The target was a SWIM-type domain-containing protein.

Target sequence: MATTEQTRCRHCHRILRSARSIALGYGPKCHGKIRKATAAQTGAHKPAAIEKARELIELGAITPLRGRRIFTVISSDGTSSYKTAAQGCTCPAGLKGRHVCYHRVAAQILTLAA

Starting minibinder sequence: SREFPEAFYDNADMFRSIAEMLGEHSLASKFMALMNAIKMFPSRERELLDMFKSIAAEMKKKRPNQAKGLSQSIQDIEDIFNQ

All structures and binding changes here came from a prediction model's assessment of each interface, and none was measured.

The first mutant combined the binder edits Asp10Glu and Ile18Thr, and it greatly underperformed the starting design in silico. In the binder's helix 1, Asp10 had formed a salt bridge with target Arg66 and rested against target Ile70, while Ile18 had covered target Gly88. The mutant could not be placed reliably on the target, and this result alone could not separate the two edits. The starting design remained the parent, the design on which further edits were made.

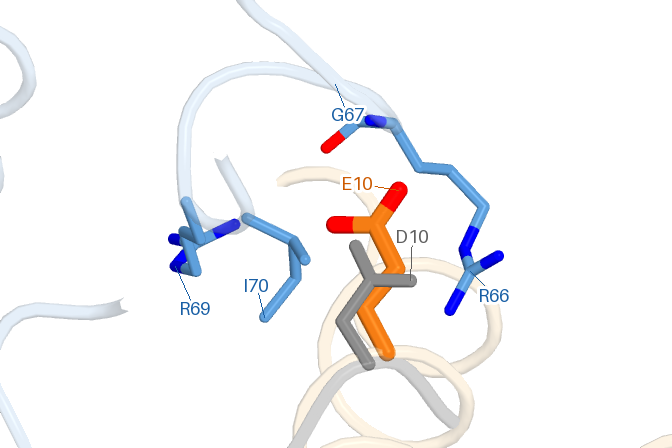
Asp10Glu, overlaid on the parent's pose, is shown near target Arg66, Arg69 and Ile70, with the old side chain gray, the new one orange and target residues blue. In every panel, a dashed line is a polar contact in that particular model; a bond that most other predictions lack is treated as absent in the text.

Asp10Glu alone left predicted binding about the same. The longer side chain kept the contact with target Ile70 and moved its salt bridge from target Arg66 to Arg69, so this basic patch seemed to accept either acid. That pointed to Ile18Thr, with its smaller and more polar side chain, as the likely cause of the previous loss. The parent kept Asp10.

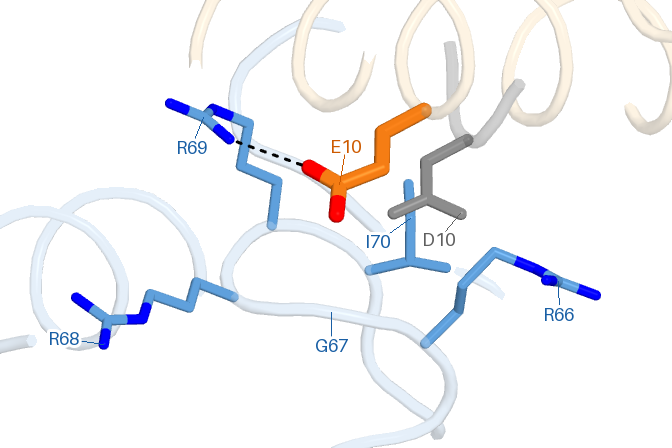
Asp10Glu is shown beside the target stretch from Arg66 to Ile70.

Ser17Asn was predicted to weaken binding sharply. Ser17, in binder helix 1, had sat against target Lys83 and hydrogen-bonded to it. Asparagine can also form hydrogen bonds, but its larger amide may not have fitted where the small hydroxyl did. No dependable model of the complex was available to check this, and the edit was dropped.

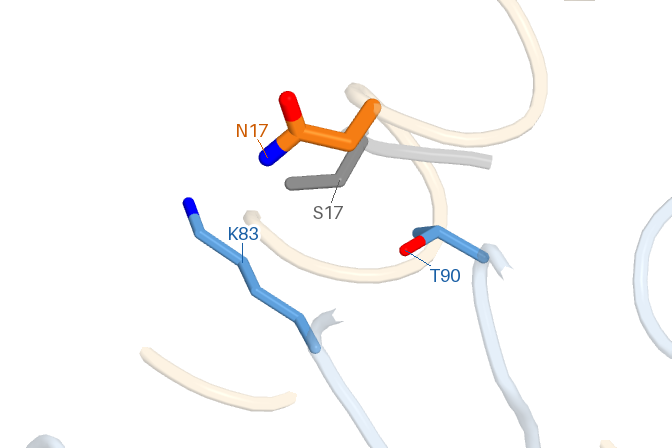
Ser17Asn is shown with target Lys83 and Thr90.

With Asp10Trp, predicted binding was far weaker than the parent's. The edit replaced the charge that had paired with target Arg66 with a bulky, neutral ring, and the binder's placement became uncertain. Since glutamate had been tolerated, the likely problem was the lost acid, the added bulk or both. Aspartate stayed.

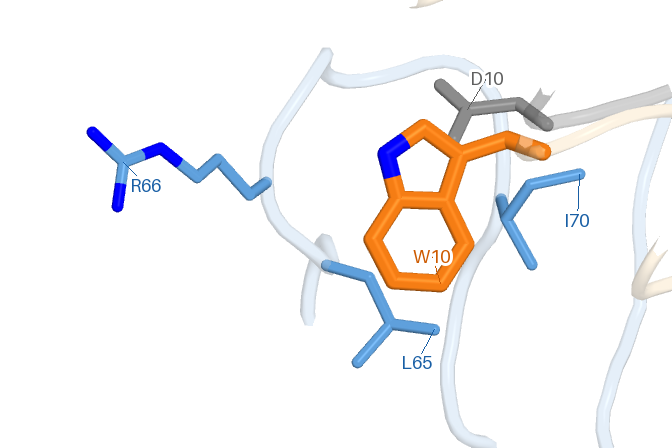
Asp10Trp is shown with target Leu65, Arg66 and Ile70.

Phe15Tyr with Gln66Trp performed on a par with the parent in silico. In binder helix 4, Gln66 had hydrogen-bonded to the backbone of target Leu95 and Lys96. Tryptophan kept the first bond and spread onto target Gly88 and Gly97. In helix 1, however, Tyr15 only grazed target Gln87, where phenylalanine had packed, and binder Met14 lost touch with target Thr84, Gly88 and Cys89. Gains and losses may have cancelled, and neither edit was kept.

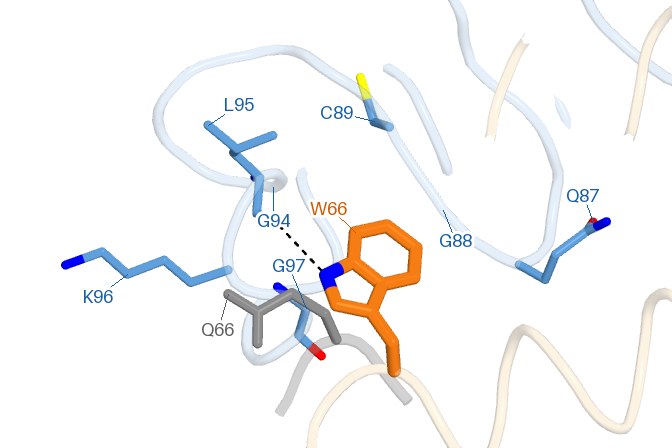
Gln66Trp is shown with target Gly88, Leu95, Lys96 and Gly97.

The mutant carrying Asn65Met and Ser73Glu was expected to be a weaker binder. Both positions lay in binder helix 4, where Asn65 had rested on target Gly97 and Ser73 had only brushed target Gln87. Without a trustworthy pose, the loss could not be traced to either the hydrophobic methionine or the new charge. The parent was retained.

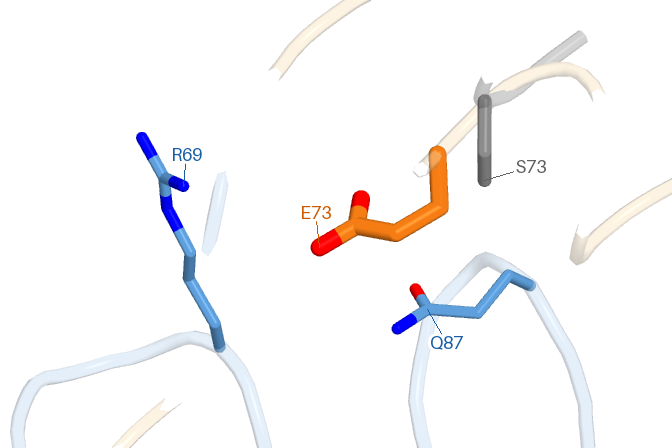
Ser73Glu is shown with target Arg69 and Gln87.

Tyr9Gln together with Ile18His underperformed by a wide margin in silico and was set aside. Binder Tyr9 had made only glancing contact with target Arg66, whereas Ile18 had lain against target Gly88. Glycine leaves the backbone exposed, and an aliphatic side chain may cover it better than a polar one. That reading agreed with Ile18Thr, although the bound arrangement was uncertain and Tyr9Gln could have contributed.

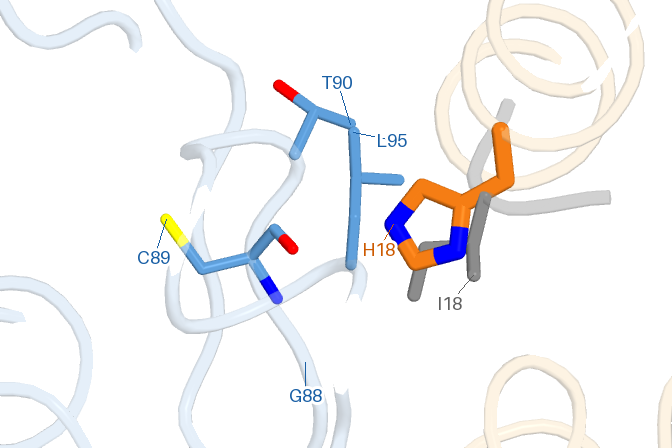
Ile18His is shown with target Gly88, Cys89, Thr90 and Leu95.

Met14Ile and Gln72Glu together were predicted to strengthen binding greatly. In binder helix 1, Ile14 kept methionine's contacts with target Lys83, Thr84, Ala85 and Gly88, giving up Cys89. In helix 4, Gln72 had lacked a steady partner, but Glu72 formed a salt bridge with target Arg104. The new charge pair may have helped, as may a less flexible hydrophobic side chain against the target strand, but neither edit was tested alone. This mutant became the parent.

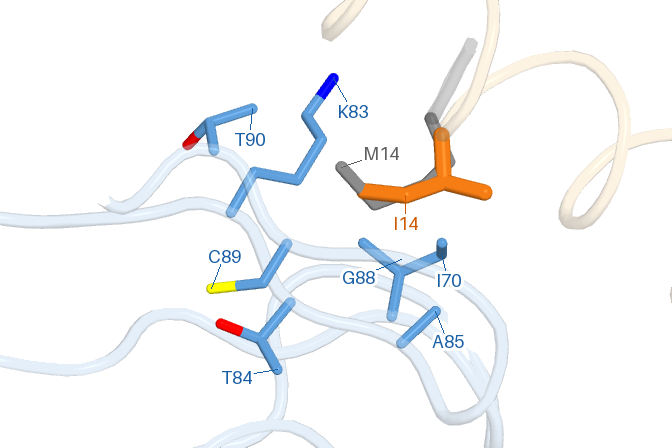
Met14Ile is shown with target Lys83, Thr84, Ala85, Gly88 and Cys89.

Predicted binding fell when Asn11Arg was added to this parent. Asn11, in binder helix 1, had scarcely reached target Gln87, while arginine brought a positive charge close to target Arg69. Repulsion was a plausible cause, although contacts also shifted elsewhere: binder Asp10 gained a salt bridge with target Arg69, and binder Gln66 lost its hold on target Lys96. The edit was not kept.

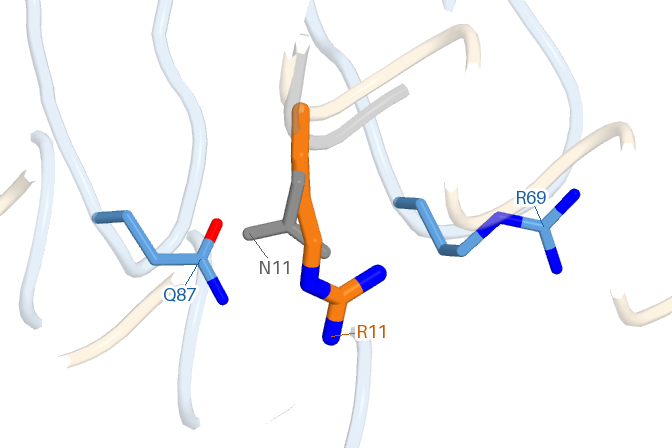
Asn11Arg is shown with target Arg69 and Gln87.

The mutant with Phe15Trp and Glu20Leu far outperformed the parent in silico. The contacts of these helix 1 residues did not explain the gain, since Trp15 touched target Gln87 less than phenylalanine had, and position 20 had no steady partner before or after. Elsewhere, binder Leu22 gained contact with target Leu95, and binder Glu72 and Ser73 with target Gln87, suggesting that the helices had settled differently. Both edits were carried forward.

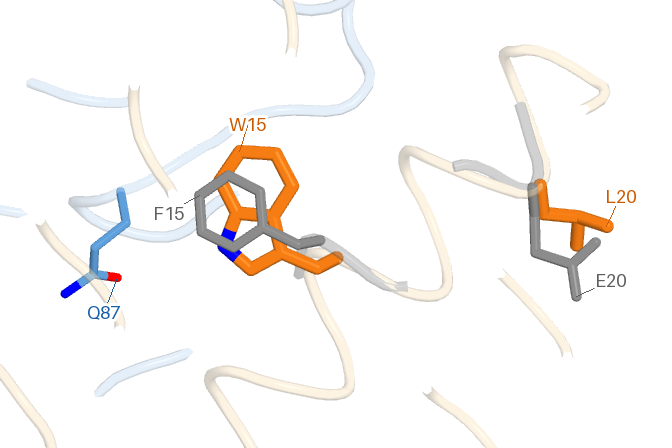
Phe15Trp and Glu20Leu are shown with target Gln87.

Combining Met21Tyr with Glu72Ser made predicted binding much weaker. Binder Met21, in helix 1, had nestled against target Thr90 and Leu95, and binder Glu72 had paired with target Arg104. Serine could not supply that salt bridge, and a rigid ring may have fitted less well than flexible methionine. The model found no convincing placement, so either edit could have been responsible. Both were discarded.

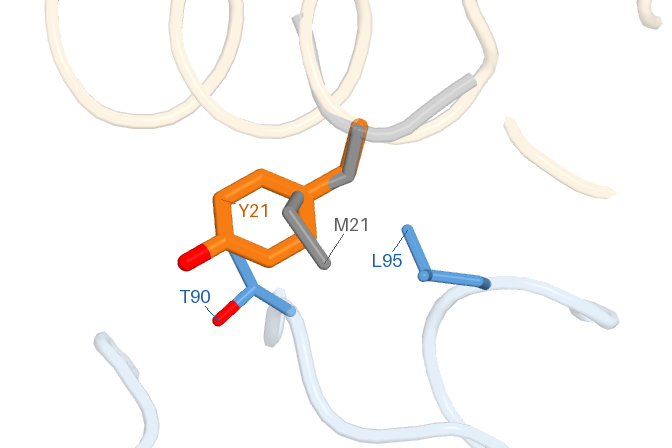
Met21Tyr is shown with target Thr90 and Leu95.

Ser71Asn was expected to give a stronger binder. Neither side chain at this helix 4 position made steady contact with the target, so the effect was presumably indirect. Binder Asn65 gained a hydrogen bond to the backbone of target Lys96 and contact with target Gly97, while binder Gln66 traded its backbone bond to target Lys96 for one to Gly94. The mutant became the new parent.

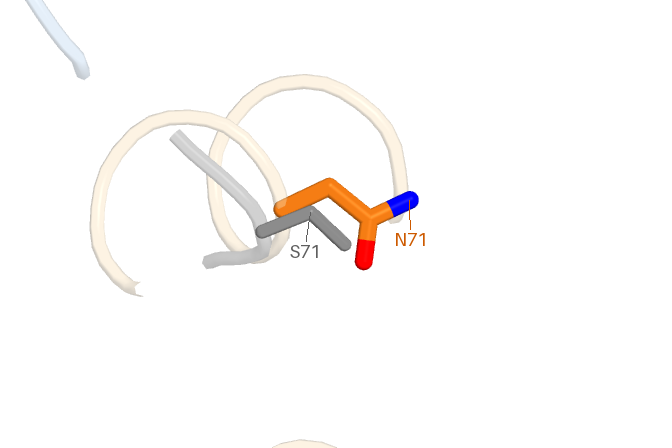
Ser71Asn is shown with no target residue near enough to be drawn.

Gln66Asn made little difference to predicted binding. Binder Gln66 had hydrogen-bonded to the backbone of target Gly94 and Leu95, and the shorter amide reached only Gly94. A new contact between binder Ile18 and target Leu95 may have offset this and the loss of binder Asn65's backbone bond. The parent kept glutamine.

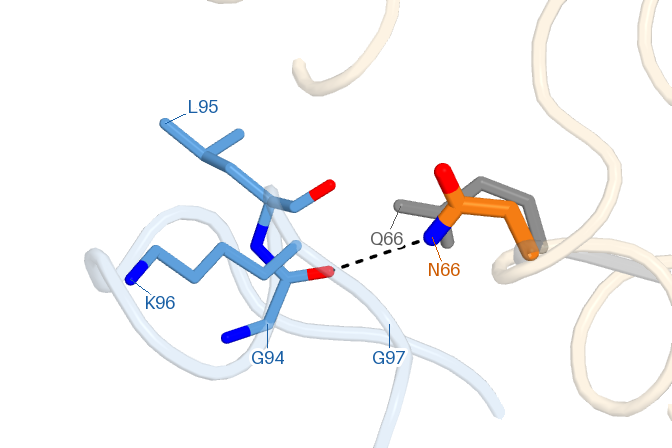
Gln66Asn is shown beside the target stretch from Gly94 to Gly97.

Asp10Tyr paired with Met21Leu was predicted to weaken binding severely. Binder Tyr10 lay against target Arg66 and Ile70 but could not form aspartate's salt bridge, and binder Asp13 and Tyr9 also lost their contacts with that arginine. Binder Leu21 preserved methionine's packing against target Thr90 and Leu95. The lost charge pairs were thus the likelier cause, in line with Asp10Trp, though a cost from leucine could not be excluded. Neither edit was adopted.

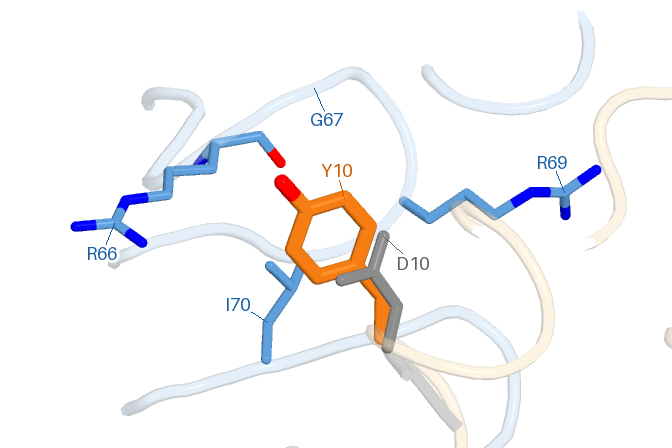
Asp10Tyr is shown with target Arg66, Gly67, Arg69 and Ile70.

Gln66His roughly matched the parent in silico and was not carried forward. Histidine kept the backbone hydrogen bond to target Leu95 and leaned against that residue, but lost the bond to target Gly94. Every side chain tried at binder position 66 had bonded to this stretch of backbone, which may explain the tolerance of such different shapes.

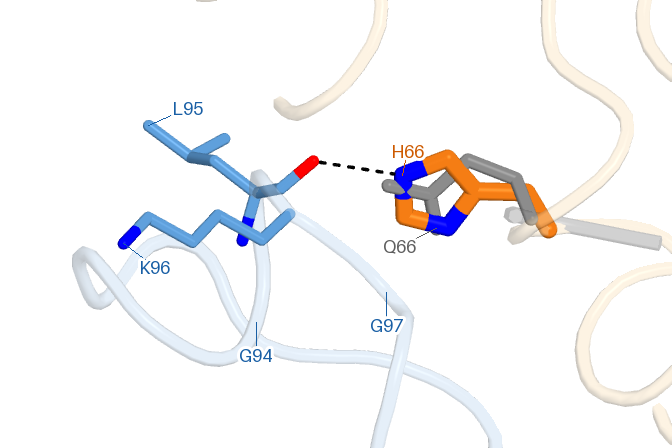
Gln66His is shown with target Gly94, Leu95, Lys96 and Gly97.

With Ile14Ser and Ser73His, the design was expected to be a far weaker binder. Binder Ile14 had covered target Lys83, Thr84, Ala85 and Gly88, a surface that a small, polar serine would probably fill poorly. Histidine may also have crowded target Gln87, where binder Ser73 had sat. The pose was too uncertain to distinguish these explanations, and the parent stood.

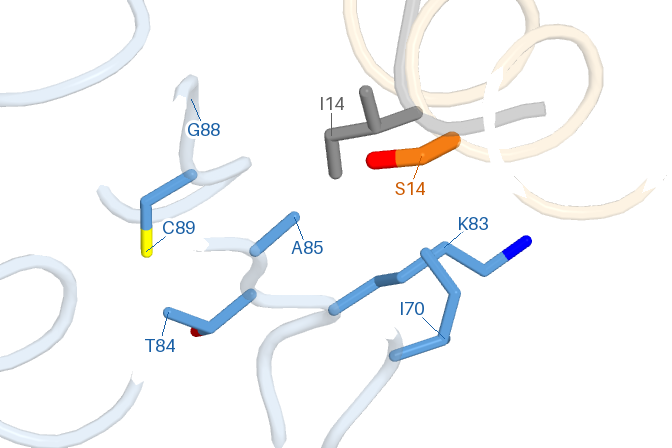
Ile14Ser, overlaid on the parent's pose, is shown with target Lys83, Thr84, Ala85 and Gly88.

The best design of the series carried Met14Ile, Phe15Trp, Glu20Leu, Ser71Asn and Gln72Glu, and its predicted binding was far stronger than that of the starting design.

Final sequence: SREFPEAFYDNADIWRSIALMLGEHSLASKFMALMNAIKMFPSRERELLDMFKSIAAEMKKKRPNQAKGLNESIQDIEDIFNQ

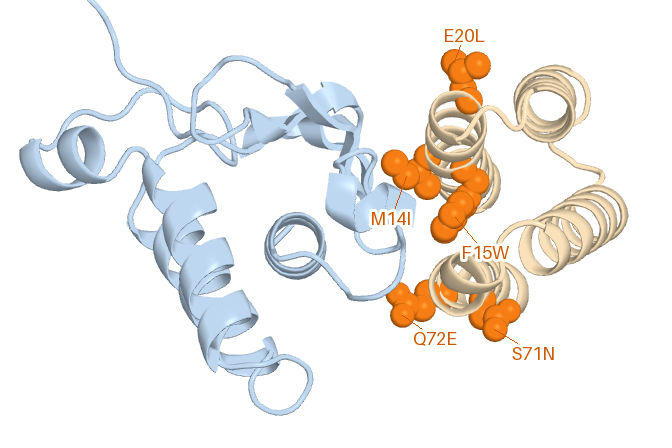
The final complex is shown with the target pale blue, the binder pale orange and the side chains that differ from the start as orange spheres.

Overall, the predictions favored a binder that met this target's basic residues with acids. Binder position 10 accepted aspartate or glutamate beside target Arg66 and Arg69, binder Asp13 paired with target Arg66 and Lys83, and binder Glu72 reached target Arg104. Binder Glu3 and Asp76 added further salt bridges, though neither was varied. Alongside these charges, the favored designs laid the hydrophobic Ile14, Ile18 and Met21 of helix 1 across the target surface from Lys83 to Leu95, with a small serine at binder position 17 bonding to target Lys83. Binder position 66 accepted several side chains able to hydrogen-bond to the target backbone. Binder Trp15 and Leu20, as a pair, and Asn71 were favored despite little direct contact.

The predictions disfavored an aromatic ring in place of the acid at binder position 10, a positive charge at 11 and a larger amide at 17. Less certainly, because the edits came in pairs, they also argued against polar residues at 14 or 18, tyrosine at 21 and removal of the acid at 72.